Side-chain swaps in an antibody Fv against a CheY-like receiver domain

The binder covered a mostly helical surface of its target, where charged and hydrophobic side chains lay close together and loops supplied the rest of the site. The target was a Pseudomonadota response regulator containing a CheY-like receiver domain and an AraC-type DNA-binding domain, though the sequence used may represent just one domain. All structures were computer models, and their effects on binding were predicted rather than measured.

Target sequence: MASPLLLIVDDSKMARMMIAHIVRDLRPDWRLAEAANGAEALTMLEQEPPSLVSMDINMPGMSGLEVAGRIRLHYPEIRIVLCTANIQDAVRKTAEKAGVKFVAKPITPASVARMVALFEE

Starting antibody Fv: VH: QVQLQESGPGLVKPSETLSLTCTVSGFTVSNQIWHWVRQAPGKGLEWLGVILPNGETFYNTPFTSRLTISVDTSKNQFSLKLSSVTAADTAVYYCARDLLTYFSHWGQGTLVTVSS VL: EIVLTQSPDFQSVTPKEKVTITCRASQSGGLIIHWYQQKPDQSPKLLIKHDSVLQSGIPSRFSGSGSGTDFTLTINSLEAEDAATYYCQQSSNYNPTFGQGTKLEIK

Folding the sequences together gives this model.
């Protein structure tokens, strides 16, 4: 099995950089890729599907919930963690779409550590 | 190897209900995003509606009061009912599979004529 | 909601010419455009997905490009079999929209 590829999807460059730095520290063997929106994320899946996806919910164009749902339908082996400022909305949507986990914003070393733990469950 | 096949009456009288079935083979109807699209003679493609794996549906605005899309998992089919049809509903009707926002598979299309 | 406008509506072209078809979206931000070919009495056939990714089995003379609100389908060195109507498509909130179509005839 190849090393995991984590795709970091967030329209904020600062958020992607923070996640990437913390993940490199926690899991130096993981490969990292970035997408600034849902369209880029879906395009990259067609080229090289990741095993792990970190997904911001609020992005221009497609929401992270729609993108995550589409990925899970066609790549059920990909593990997805959504990043949300509002856990209650994410939990309600998750009850309707099994297999997607959540971490709270803001992005911190603690929240990224939780994200990594969710990917490894 | 995935195939979609539309079936149903080719002629429907005005004011009646147009009813079509899409039979899915080589693939389970469950856990997919399914659309109906139509094309009036000489015209472009017109989206009608979608059904999601959880049973949620979205219909194009002109059709919200007349359109029903449903799935029958026991027959591996999904279906379209369009009530109160007029001559304006004469078209070729396609079923299609939505894969990562594009339509990866289309049925062959079936012409439905609305006429007395 | 998102309107796709293609140009031209119709074009008559000589074989081996290069043809460019444009698709303009009414809004920008995070769009993906897909392209379909439809020959008379046939269902649409996917040519290009995700702006520029060629579908398996489609000849390499077809290519797609674009960003923002402006997207193009290019056919290098047209062949007679390319006589068809071409559609662009996007999807937002599971609701697709199609361009009005571009009909190509080969002289």
């Amino acid at each position: 099995m190849a090393s995991p590829l984590l795709l970091i999807v967030d329209d904020s460059k600062m958020a992607r950089m923070m996640i990437a730095h913390i993940v490199r520290d926690l899991r130096p063997d993981w490969r990292l890729a970035e997408a600034a929106n849902g369209a880029e994320a879906l395009t990259m899946l067609e080229q090289e599907p990741p095993s792990l996806v970190s997904m911001d919910i609020n992005m221009p164009g497609m929401s992270g919930l729609e993108v995550a749902g589409r990925i899970r339908l066609h790549y059920p082996e990909i593990r997805i963690v959504l990043c949300t400022a509002n856990i209650q909305d994410a939990v309600r949507k998750t009850a309707e779409k099994a297999g997607v986990k959540f971490v709270a914003k803001p992005i911190t070393p603690a929240s990224v550590a939780r994200m990594v733990a969710l990917f490894e469950e | 190897q995935v195939q979609l096949q539309e079936s149903g009456p080719g002629l429907v009288k005005p004011s009646e209900t147009l009813s079509l079935t899409c039979t899915v083979s080589g693939f389970t109807v469950s856990n997919q995003i399914w659309h109906w699209v139509r094309q009036a003679p000489g015209k472009g493609l017109e989206w009608l509606g979608v059904i999601l794996p959880n049973g949620e549906t979205f219909y194009n605005t002109p059709f919200t009061s007349r359109l029903t899309i449903s799935v029958d998992t026991s027959k591996n089919q999904f279906s379209l009912k369009l009530s109160s049809v007029t001559a304006a509903d004469t078209a070729v009707y396609y079923c299609a599979r939505d894969l990562l926002t594009y339509f990866s598979h289309w049925g062959q299309g079936t012409l439905v004529t609305v006429s007395s | 909601e998102i309107v796709l406008t293609q140009s031209p509506d119709f074009q008559s072209v000589t074989p081996k010419e290069k043809v460019t078809i444009t698709c303009r979206a009414s809004q920008s931000g995070g769009l993906i455009i897909h392209w379909y070919q439809q020959k008379p009495d046939q269902s649409p056939k996917l040519l290009i997905k995700h702006d520029s990714v060629l579908q398996s089995g489609i000849p390499s003379r077809f290519s797609g490009s674009g960003s923002g609100t402006d997207f193009t389908l290019t056919i290098n060195s047209l062949e007679a079999e390319d006589a068809a109507t071409y559609y662009c498509q996007q999807s937002s909130n599971y609701n697709p929209t199609f361009g009005q179509g571009t009909k190509l005839e080969i002289k």

Numbering runs sequentially along each chain rather than following an antibody scheme. Binder residues are marked VH or VL, and unmarked residues belong to the target. Each design was built from, and compared with, the best one so far, called the parent sequence.

Carrying VL Y94N, the binder formed a far weaker predicted interaction than the parent sequence. VL Tyr94, in CDR-L3, had rested against the target's Glu66 and Arg70, but with asparagine the binder could not be placed reliably. A broad aromatic ring can cover the carbon stems of charged side chains, which a small amide probably could not do. The tyrosine stayed.

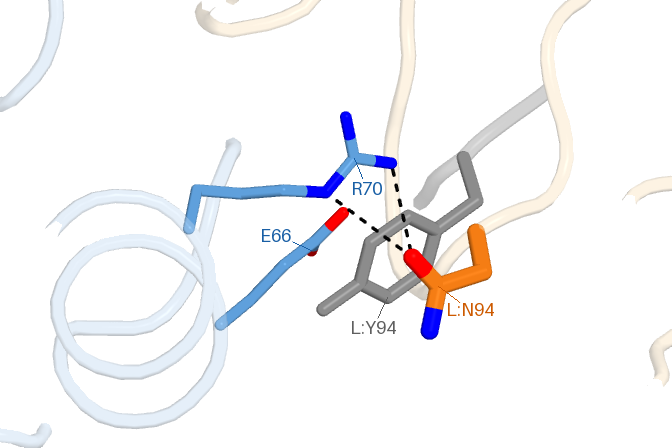
VL Y94N beside target Glu66 and Arg70, with the old side chain in gray, the new one in orange and target residues in blue. Here and below, any dashes link polar atoms that lie close in one sampled model; a bond that most other predictions lack is treated as absent in the text.

With VL H50W/Y94K swapped in, the binder ended up far weaker in the prediction, and the pair was dropped. VL His50, in CDR-L2, had lain against Leu42, Thr43 and Glu46 on a target helix. No dependable binding geometry emerged. Losing VL Tyr94 might have been enough to explain this, so the tryptophan could not be judged separately.

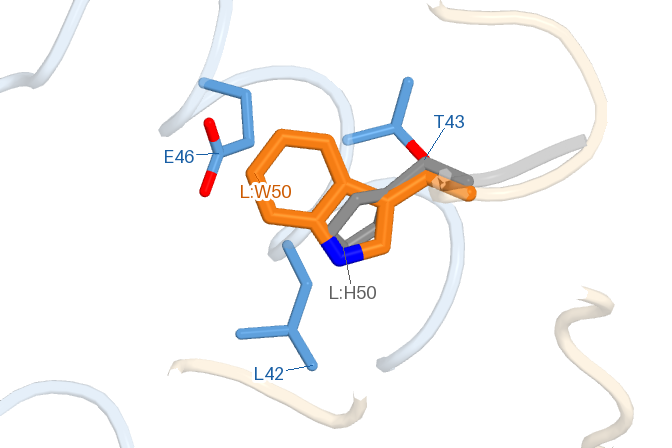
VL H50W, laid onto the parent sequence's pose, near target Leu42, Thr43 and Glu46.

VH Y102N with VL H50R yielded a binder predicted to grip about as firmly as the parent sequence. VH Tyr102, in CDR-H3, had touched and hydrogen-bonded to Glu46, whereas asparagine made no lasting contact. VL Arg50 traded the histidine's packing for a salt bridge to Glu46 and a hydrogen bond to Thr43, while VL Gly29 and VL Ser92 gained hydrogen bonds to the Gly61 backbone. Gains and losses may have cancelled, and neither swap was kept.

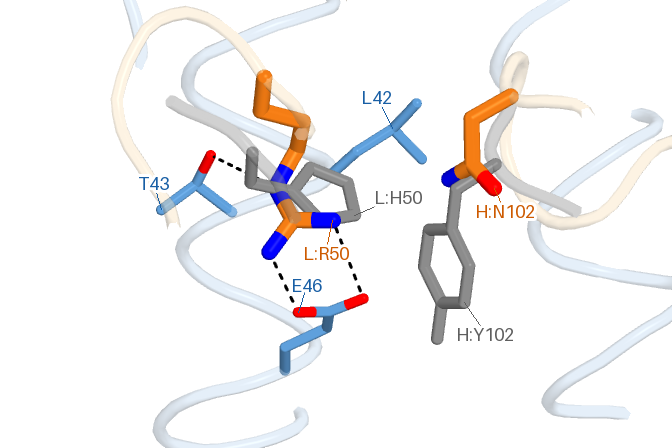
VL H50R and VH Y102N with target Leu42, Thr43 and Glu46.

Computationally, the binder carrying VH N31S/I33N bound very unfavorably compared with the parent sequence, which was retained. In CDR-H1, VH Asn31 had only grazed Leu73, while VH Ile33 had packed against it. The new design found no convincing position on the target. Losing the hydrophobic match between isoleucine and leucine seemed the likelier cause, although the swaps were not tested apart.

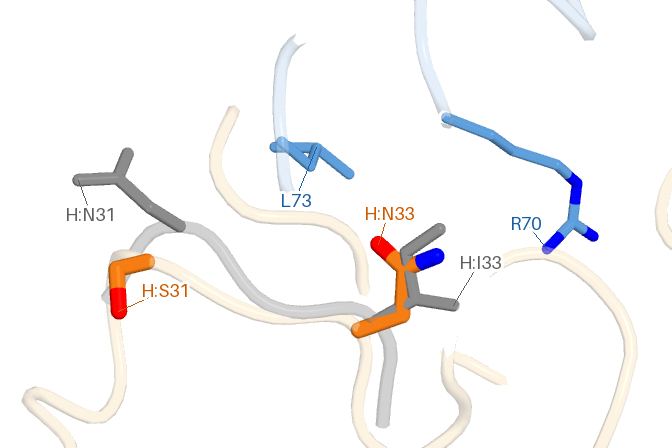
VH N31S/I33N, laid onto the parent sequence's pose, near target Arg70 and Leu73.

Carrying VH L100M and VL Y94R, the binder formed a much weaker modelled interaction, and both swaps were discarded. VH Leu100, in CDR-H3, had leaned on Glu46 and His74, but the new complex was too uncertain to read. The methionine's own effect remained unknown. Asparagine, lysine and arginine at VL position 94 had now all accompanied large losses, suggesting a need for the ring.

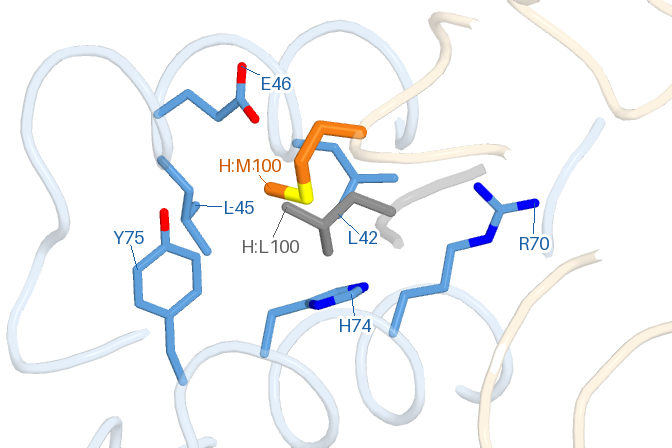
VH L100M among target Leu42, Leu45, Glu46, Arg70, His74 and Tyr75.

With VL N93R swapped in, the design was expected to bind much like the parent sequence. This CDR-L3 residue hydrogen-bonded to Glu66 through its backbone both before and after, which plausibly made the side chain less important. VL Val53 newly touched Thr43 and the VL Ser91 backbone bonded to Arg70, without evident benefit. The swap was not kept.

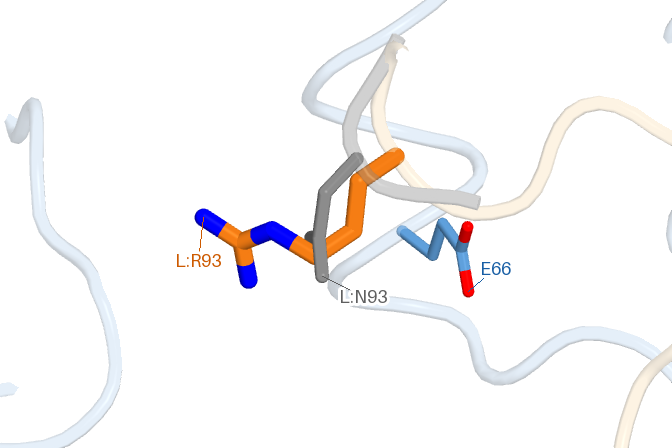
VL N93R near target Glu66, with the old binder laid onto the new pose.

VH D98E with VL V53T yielded a binder predicted to grip far more firmly, and it became the parent sequence. In CDR-H3, VH Glu98 preserved the aspartate's salt bridge to Arg70, perhaps with a more comfortable reach. In CDR-L2, VL Val53 had made no stable contact, whereas threonine, similar in size but bearing a hydroxyl, touched and hydrogen-bonded to Thr43. Hydrogen bonds also appeared from VL His50 to the Thr43 backbone and from VL Ser91 to Arg70. Either swap, or both, could have supplied the gain.

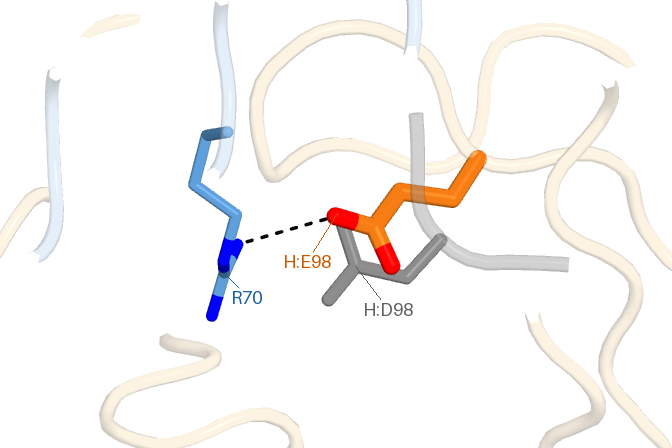
VH D98E beside target Arg70.

Computationally, the binder carrying VH Q32F bound unfavorably compared with this new parent sequence and was set aside. VH Gln32, in CDR-H1, had merely brushed His74, and phenylalanine found no consistent partner. So small a change in contacts did not explain the loss.

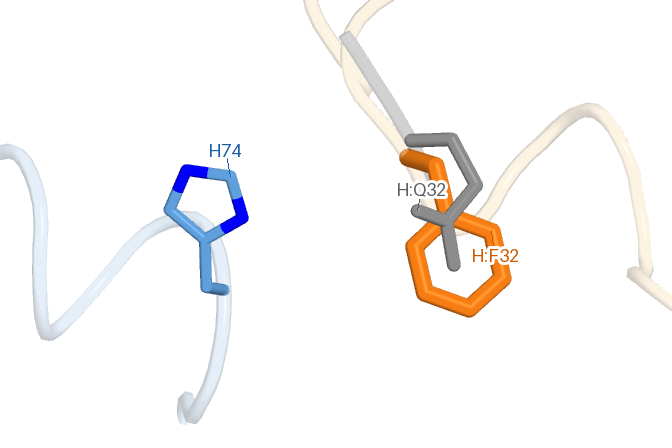
VH Q32F near target His74.

Carrying VH E98K, the binder formed a far weaker predicted interaction. The glutamate had paired with Arg70, and with lysine no trustworthy complex emerged. Since aspartate and glutamate had both made the salt bridge, the likely fault was putting a positive charge opposite another. The glutamate stayed.

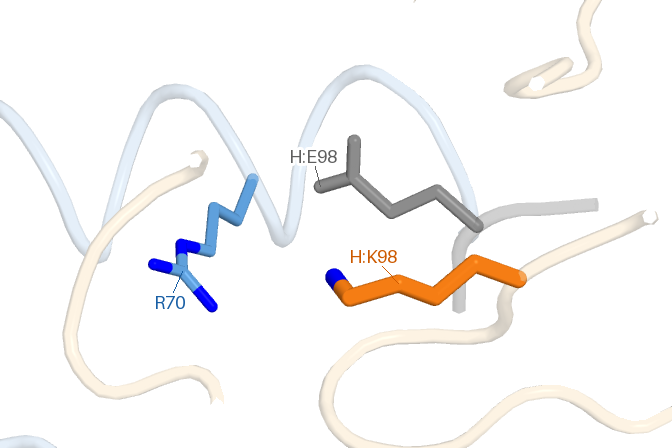
VH E98K beside target Arg70.

With VL H50Q/S91R swapped in, the binder ended up much weaker in the model, and the pair was rejected. VL His50 had contacted Ala39 and Leu42 and hydrogen-bonded to Thr43, while VL Ser91, in CDR-L3, had bonded to Arg70. The new design had no well-defined placement. An arginine facing Arg70 may have been crowded or repelled, but losing the histidine could also have mattered.

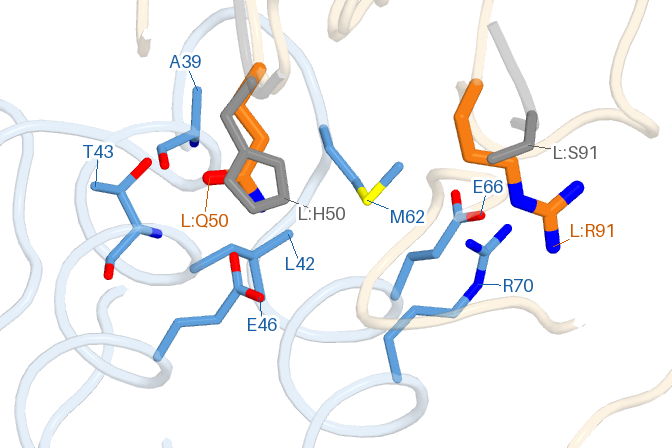
VL H50Q/S91R, laid onto the parent sequence's pose, with target Ala39, Leu42, Thr43, Glu46, Met62, Glu66 and Arg70.

VL G29H/S91N yielded a binder expected to grip more firmly, and both swaps joined the parent sequence. VL Gly29, in CDR-L1, had skimmed Gly61, and histidine made no persistent contact. VL Asn91 kept the serine's backbone and side-chain hydrogen bonds to Arg70, as suits a small, neutral polar residue, while VL His50 lost its bond to the Thr43 backbone. These contacts left the improvement unexplained.

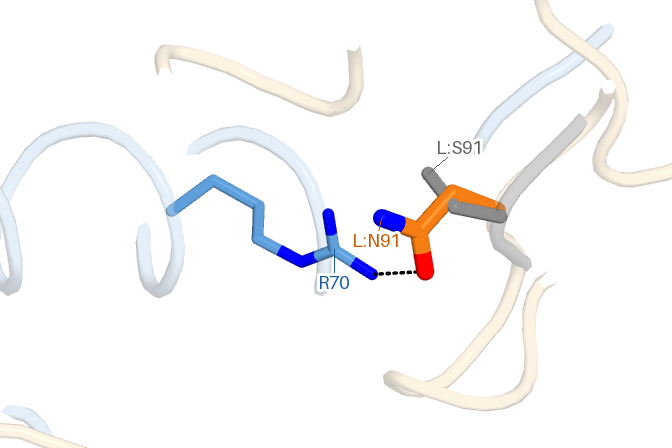
VL S91N beside target Arg70.

Computationally, the binder carrying VH T101F bound favorably compared with the parent sequence and replaced it. VH Thr101, in CDR-H3, had touched Met62 and Arg70. Phenylalanine kept those neighbors and also reached Leu42, Glu66 and Val67, apparently filling a largely hydrophobic hollow. Nearby, VH Leu100 gained contact with Ile71. VL His50 now packed against Thr43 and hydrogen-bonded to Glu46 instead, and VL Asn91 held Arg70 through its backbone alone.

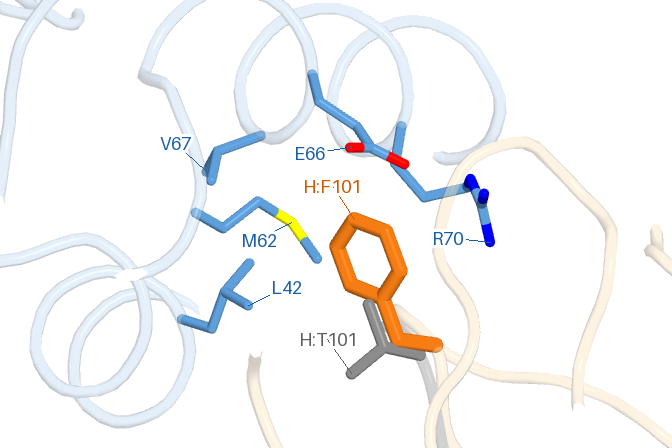
VH T101F among target Leu42, Met62, Glu66, Val67 and Arg70.

Carrying VL T53Y/N91M, the binder formed a weaker computed interaction, so neither swap was kept. VL Tyr53 lay against Thr43 and Gln47 but lacked the threonine's hydrogen bond. VL Met91 lost the backbone bond to Arg70 and only grazed Met62, Glu66 and Arg70. Among other shifts, the VL Asn93 backbone picked up Arg70, while VL Ser92 lost its bond to Glu66. Larger side chains seemed a poor exchange for compact polar ones, though their separate effects were unknown.

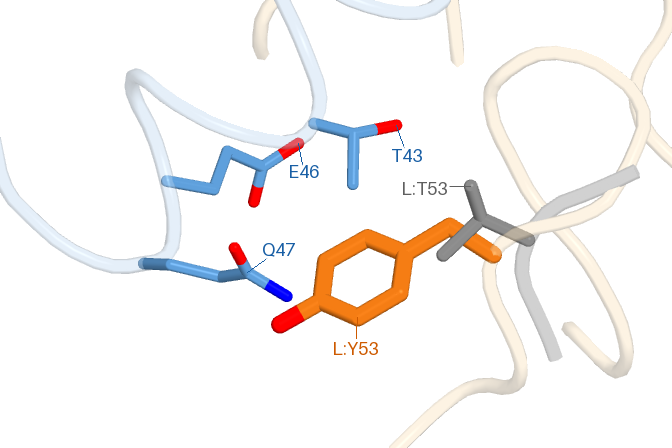
VL T53Y near target Thr43, Glu46 and Gln47.

With VH F101W swapped in, the binder ended up far weaker by prediction, and phenylalanine stayed. Tryptophan touched the same target residues, but VH Leu100 lost contact with Ile71, and VL Gly30 gained a backbone hydrogen bond to Gly61. These modest shifts did not account for so large a loss. Possibly the hollow that threonine underfilled was too tight for tryptophan.

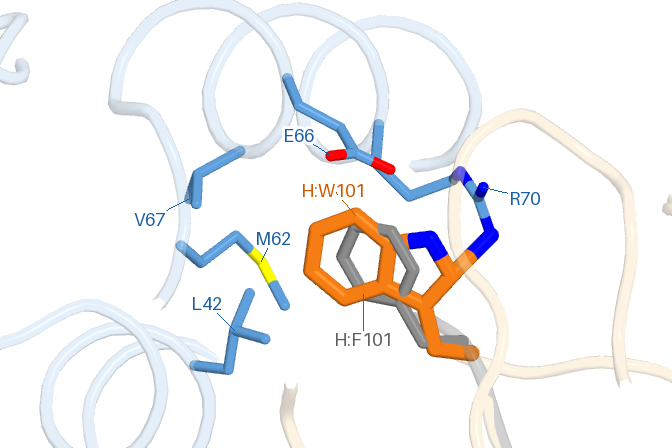
VH F101W among target Leu42, Met62, Glu66, Val67 and Arg70.

The best design overall carried VH D98E/T101F and VL G29H/V53T/S91N. It was predicted to bind far better than the starting antibody, and its interface was modelled with confidence.

Final sequence: VH: QVQLQESGPGLVKPSETLSLTCTVSGFTVSNQIWHWVRQAPGKGLEWLGVILPNGETFYNTPFTSRLTISVDTSKNQFSLKLSSVTAADTAVYYCARELLFYFSHWGQGTLVTVSS VL: EIVLTQSPDFQSVTPKEKVTITCRASQSHGLIIHWYQQKPDQSPKLLIKHDSTLQSGIPSRFSGSGSGTDFTLTINSLEAEDAATYYCQQNSNYNPTFGQGTKLEIK

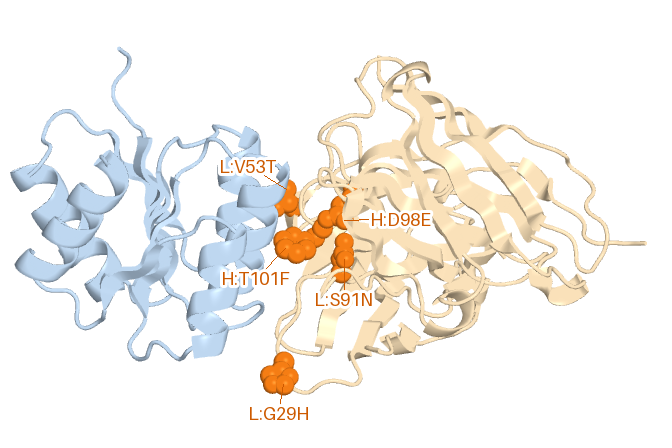
The whole final complex, with the target in pale blue, the binder in pale orange and side chains that differ from the start as orange spheres.

For this target, the predictions favored an interface built around Arg70. Single swaps supported an acidic side chain at VH 98 to pair with it, tyrosine at VL 94 to lie against it, and phenylalanine at VH 101 to reach Leu42, Met62 and Val67. Paired swaps pointed less certainly to glutamate over aspartate at VH 98, threonine at VL 53 facing Thr43, a small polar residue at VL 91, and a hydrophobic residue at VH 33 against Leu73. In the final model, VH Tyr102, VL Lys49 and VL His50 also gave Glu46 polar partners, while VH Leu99 and VH Leu100 covered His74, Ile71 and Tyr75. The predictions argued against a positive charge at VH 98, removing the ring at VL 94, tryptophan at VH 101, phenylalanine at VH 32 and, more tentatively, bulky side chains at VL 53 and VL 91.